Mutations in a minibinder against a Nocardiopsis family I36 peptidase inhibitor

The target is a peptidase inhibitor of family I36 from Nocardiopsis.

Target sequence, possibly a single domain of the protein: MTVLKKGLISATTAGAMLFTGTAVAAPAQAATGWDRCPHGYACLFSQPDGQGTIGIFKYGSPDLRQQGLDDNVRSVWNRAGATLALFSGYNHIGLTTTFPAYDHPSNSTDTEAGSAKVAW

Starting binder sequence: GQNISLTIRPNGSYTIKGSDSKTGESLTLTSKRPPTLAEITRLIRLMEQLFGEDPNEDEDDPLRVPKVDDPAERARVKAERERIAQ

The predicted pose of the binder on its target:
């Protein structure tokens, strides 16, 4: 390990008891809000502003009760490279809303989603 | 078809599910510990290895969402992909 005296690792073992311990612990911190939605996936949230329960989907869900999101989607962030579709019924019946690929986060006023699909 | 999902509840506990309706295979894992960003990615990639097949295997389903084929949308998606990659 190359140690730089200029405090490049100002949070290194040099301040280890103060910073290095916290730096190691920082990777263990839980993701919050919108940041829980990884790039490449479609995300549905039970509260506005990326709050509450998040469901993270590659392909979707035939029944959002499986994720606790049935009739309870209040915000959305489609980070997938394909269209995200929400349906009011189960098994992808009753298309209500679509979100384009690589969309931005947004709040939804439509709480009737029962299933979702990412249309790769 | 295949379904892969990760649900993280307000208390931080999570459930990851994978299923394949054609084979009837499924796997569900639950943890009470909140996941980190790295763990979210790892958990989903694990499920992709187990259940990741063509998501449009039901293309004959008349109710399926059509694949979007819009040149402006493709250009926007490509530009966004490049921006995020940097």

Every structure and every effect on binding described here is a computed prediction, and none has been measured.

The first candidate carries D58P and shows no predicted change from the template, meaning the best design so far, which here is the starting one. Binder position 58 lies in a loop, and neither aspartate nor proline holds a contact with the target. The binder settles differently and its S5 loses a hydrogen bond to target Q67, at no evident cost. The mutation is not kept.

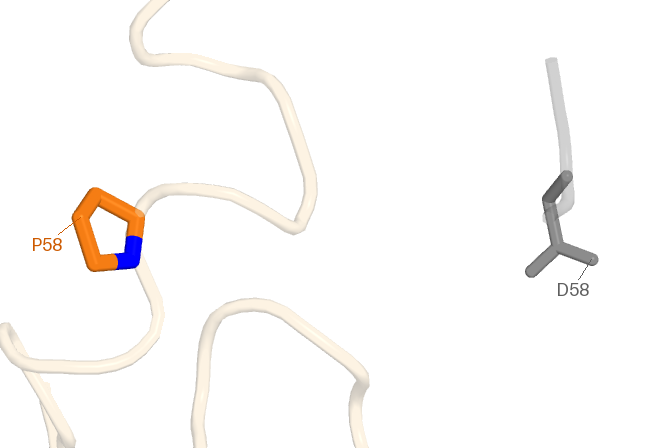
D58P, with the old binder overlaid on the new pose, the old side chain gray and the new one orange; target residues, blue in close-ups, are too distant to appear. Throughout, dashed lines are the polar contacts of just the one model drawn; the discussion ignores those that don't recur across predictions.

E80R, in the binder's second helix, also leaves predicted binding about level. E80 rests against target Y102, whereas the arginine finds no lasting partner. The pose moves and the bond from binder S5 to target Q67 goes again. Neither contact seems essential, and the template stays.

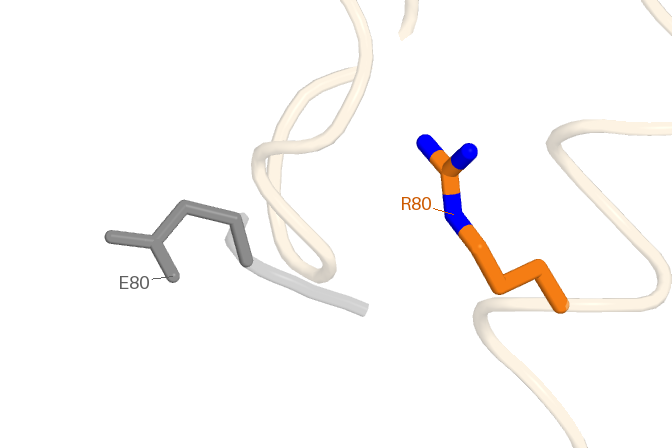
E80R, with the old binder overlaid on the new pose and no target residue near enough to draw.

I8Q+E48D gives a large predicted loss. In the template, I8 of the first strand pairs its backbone with target I54 and packs against that residue. E48, in the first helix, hydrogen-bonds to target Y41, forms a salt bridge with target K58 and lies against both. The candidate cannot be placed reliably on the target, so its contacts are unknown. One mutation makes a hydrophobic side chain polar and the other shortens the reach of an acid; either or both could be responsible. The pair is discarded.

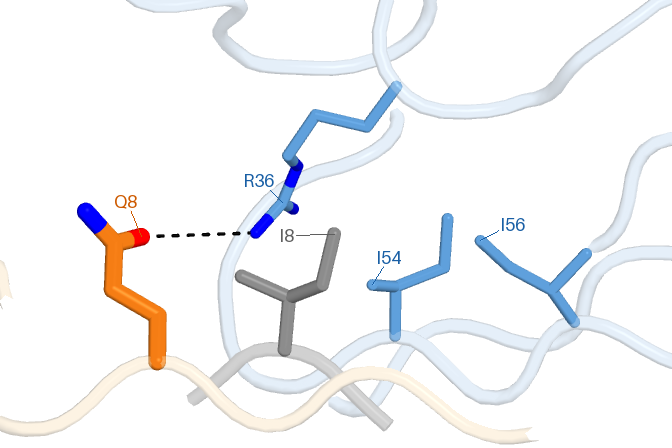
I8Q, with target R36, I54 and I56.

With E73F, predicted binding is essentially unchanged. E73, in the binder's second helix, only grazes target P100, and the phenylalanine makes no persistent contact. An aromatic ring presumably offers little without a surface to settle on, and it is not adopted.

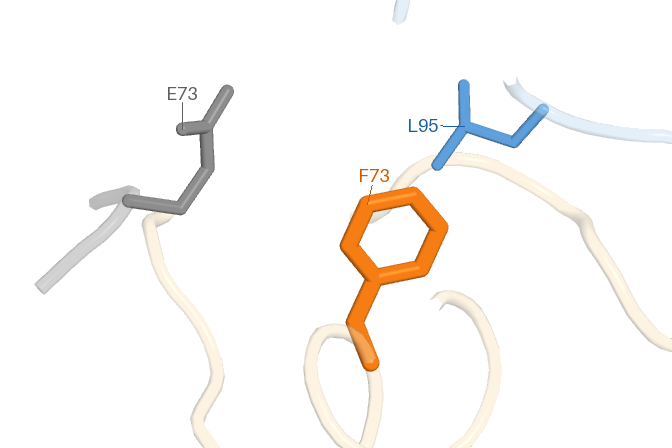
E73F and target L95, with the old binder overlaid on the new pose.

E53M brings neither a predicted gain nor a loss. Glutamate and methionine alike just brush target Y59 from this binder loop. Elsewhere, binder S5 lets go of target Q67 and binder P34 leaves target A30, apparently without penalty. The template is unchanged.

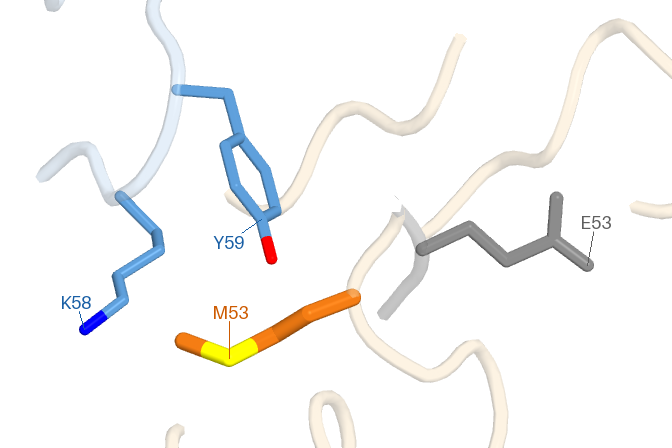
E53M, with target K58 and Y59.

The I8W candidate is a far poorer predicted binder and is dropped. Where isoleucine pairs with and packs against target I54, tryptophan leaves no trustworthy pose to inspect. Both residues are hydrophobic, so a plausible inference is that the large indole does not fit where the two strands meet.

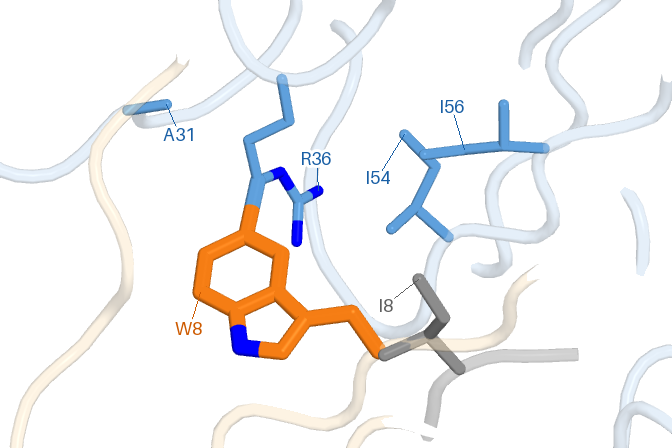
I8W, with target A31, R36, I54 and I56.

I8P is about as good a predicted binder as the template. Proline has no backbone NH to donate, and it sits against target G52 in place of the pairing with target I54. The binder's strand rearranges: its I4 switches backbone partner from target K58 to I56, and its N3 now packs against target F57 and hydrogen-bonds to the backbone of target G60. Binder S5 gives up target F57 and Q67. This looks like a slip in strand register, which may compensate for the missing isoleucine. The template keeps I8.

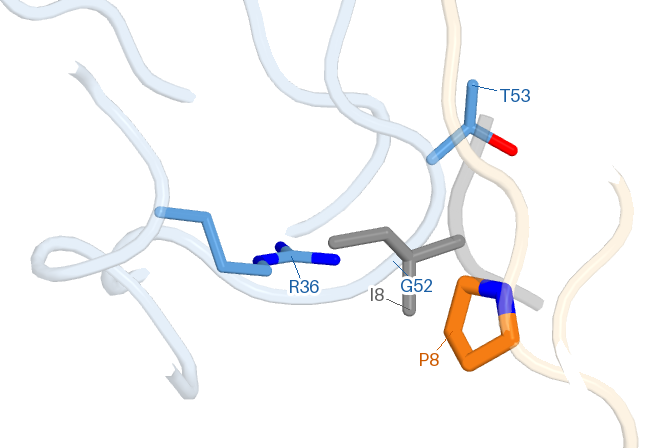
I8P and target R36, G52 and T53, with the old binder overlaid on the new pose.

I8K produces a large predicted loss and is rejected. No dependable pose emerges, so the reason must be inferred: lysine brings a charge to the spot where isoleucine meets the nonpolar target I54, and taking a charge out of water is costly.

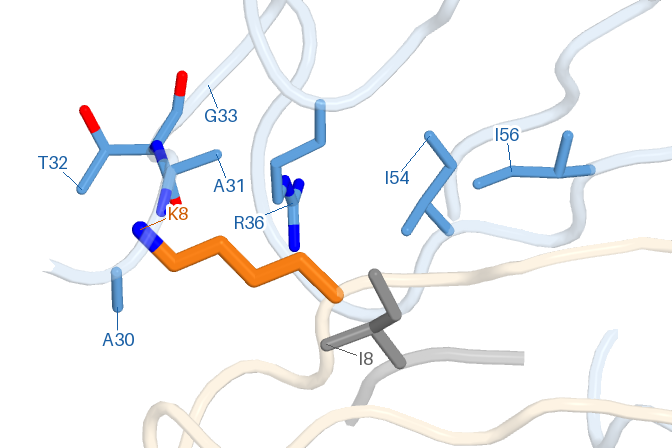
I8K, overlaid on the earlier design's pose, with target A30, A31, T32, G33, R36, I54 and I56.

N3E, in the binder's first strand, produces a large predicted gain. Asparagine lightly touches target G60, S61 and P62, and glutamate extends this faint contact to target Y59, Q66 and Q67. As the pose adjusts, binder I4 packs against target K58 and binder E53 gains a backbone hydrogen bond to target Y59, while binder S5 and T36 lose target Q67 and A28, respectively. The glutamate's own contacts do not explain so large an effect, though a better seating of the binder might. This candidate becomes the template.

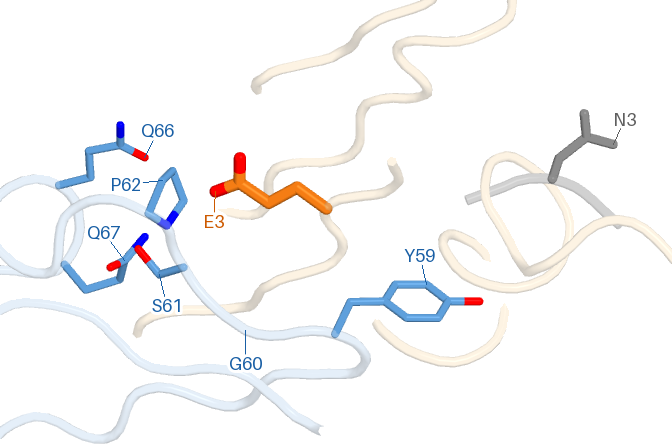
N3E and target Y59, G60, S61, P62, Q66 and Q67, with the old binder overlaid on the new pose.

Adding I44M makes a better predicted binder. In the current template, I44 of the first helix lies against target Y41 alone. Methionine, with a shift of pose, reaches target I56 as well. Its longer, flexible side chain probably suits the hydrophobic surface spanning these residues. I44M is carried forward with N3E.

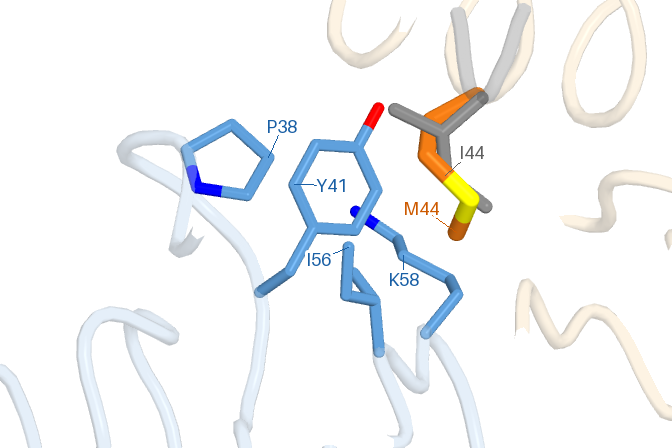
I44M, with target P38, Y41, I56 and K58.

R33K makes no appreciable difference to predicted binding. It preserves the positive charge at a binder loop position where neither side chain engages the target steadily. The template retains R33.

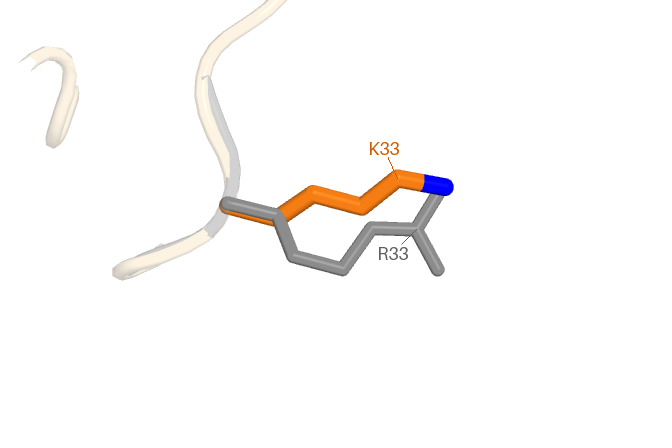
R33K, with no target residue close enough to show.

For E53P, the predicted outcome is a tie with the template. The binder loop loses its backbone hydrogen bond to target Y59, the proline merely skims that tyrosine, and the pose moves. That particular bond appears dispensable, and the template stands.

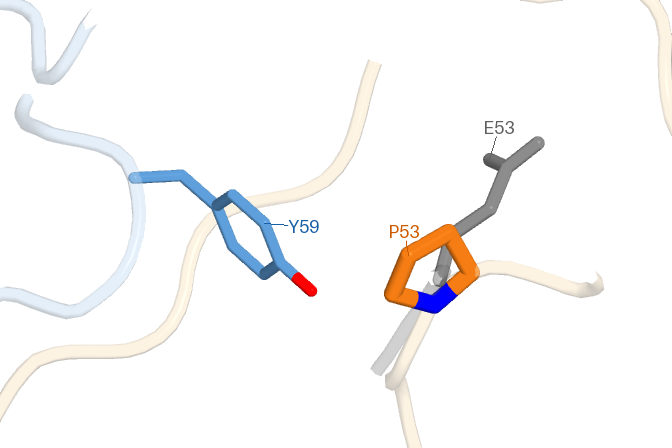
E53P beside target Y59.

E53P+D58P yields a predicted gain. Binder P53 again trades the backbone hydrogen bond for a glancing contact with target Y59, but binder D54 now makes such a bond to Y59 and packs against it. Binder P58 lies against target W120, where D58 had no stable partner, and binder N56 joins it there. Proline restricts the backbone, so the pair may hold the loop in a shape that fits these aromatic residues. Neither mutation helps alone, although D58P is tested singly only on the starting design, so the credit cannot be divided. Both enter the template.

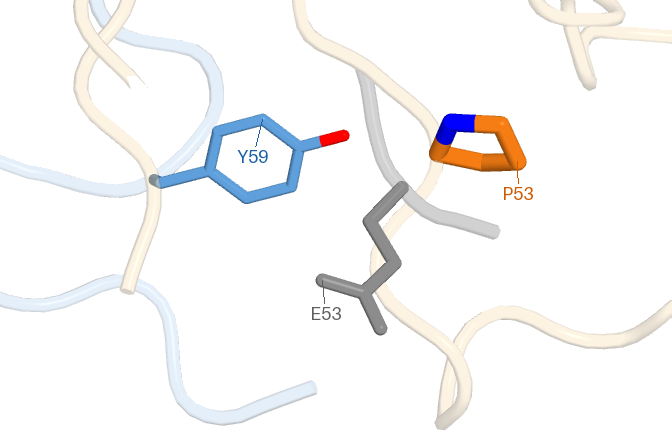
E53P in the E53P+D58P candidate, with target Y59.

I8V results in a predicted loss. Valine keeps both the backbone pairing and the packing with target I54, but binder L37 comes away from target D35, and binder D54 loses its hold on target Y59. Valine is one carbon smaller, and a less complete fit may alter how the rest of the binder sits. Isoleucine stays.

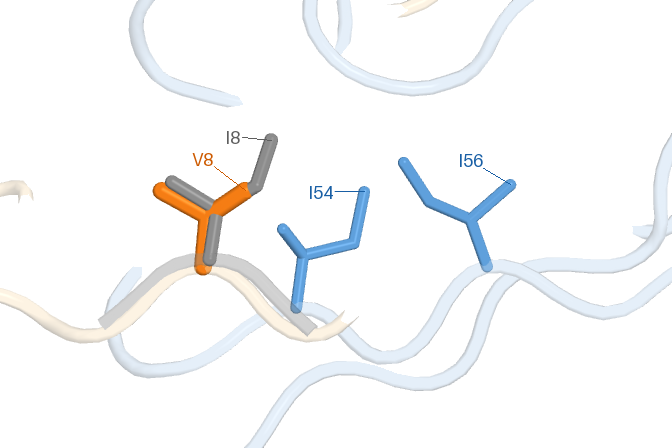
I8V, with target I54 and I56.

The D54M candidate is a poorer predicted binder than the template. The aspartate's backbone hydrogen bond and packing with target Y59 disappear, and methionine establishes nothing in their place. The pose changes and neighbors in the binder loop lose contacts too: N56 leaves target W120, and E57 loses a salt bridge to target K58 and a hydrogen bond to target Y59. Aspartate often stabilizes turns, so it may be organizing this loop. It is retained.

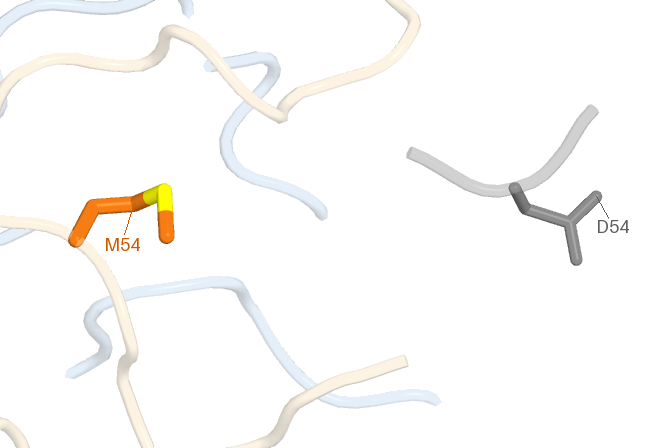
D54M, with the old binder overlaid on the new pose and no target residue within drawing range.

E48Q causes a large predicted loss. Glutamine is nearly the same shape as glutamate, and from the first helix it still hydrogen-bonds to target Y41 and packs against target Y41 and K58. Being neutral, however, it forms no salt bridge with K58. The binder shifts, its D54 and N56 lose target Y59 and W120, respectively, and a new hydrogen bond from its K17 to target Q66 does not make up the difference. The comparison points to the negative charge as the important feature, and E48 remains.

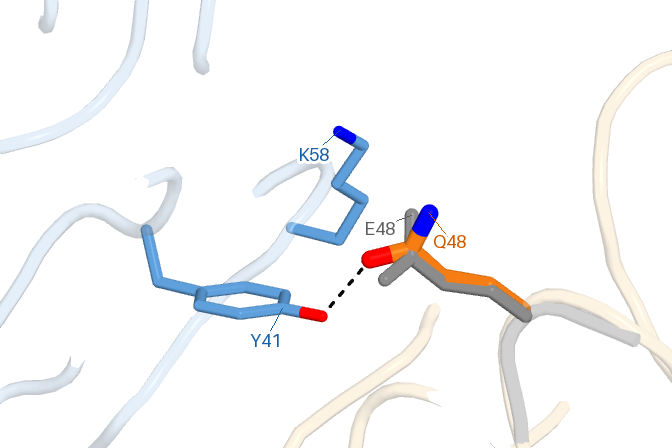
E48Q, with target Y41 and K58.

The best design overall is N3E+I44M+E53P+D58P, a far better predicted binder than the start, with a confidently modelled interface.

Final binder sequence: GQEISLTIRPNGSYTIKGSDSKTGESLTLTSKRPPTLAEITRLMRLMEQLFGPDPNEPEDDPLRVPKVDDPAERARVKAERERIAQ

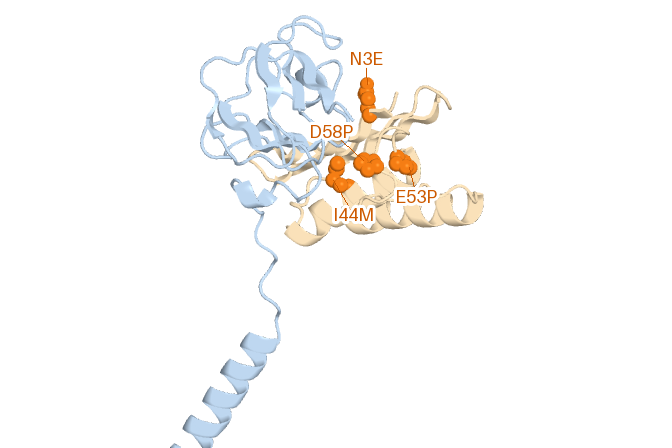
The whole final complex, with the target pale blue, the binder pale orange and the side chains that differ from the start as orange spheres.

The predictions favor a binder whose first strand pairs with the target's backbone, with binder I4, L6 and I8 opposite target K58, I56 and I54. At binder position 8, no tested residue beats isoleucine. Valine is poorer, bulky tryptophan and charged lysine are far poorer, and proline breaks even with a rearranged strand. At binder position 3, beside target P62, glutamate is strongly preferred to asparagine.

In the binder's first helix, the predictions favor a long, flexible hydrophobic residue at 44, with methionine covering target Y41 and I56, and a glutamate at 48 whose charge meets target K58. In the following loop they favor prolines at 53 and 58 together and aspartate at 54, an arrangement that places the loop against target Y59 and W120. The changes to avoid are neutralizing binder E48, putting methionine in place of binder D54, and adding bulk or charge at binder I8. The mutations tried at binder positions 33, 73 and 80 offer no predicted benefit.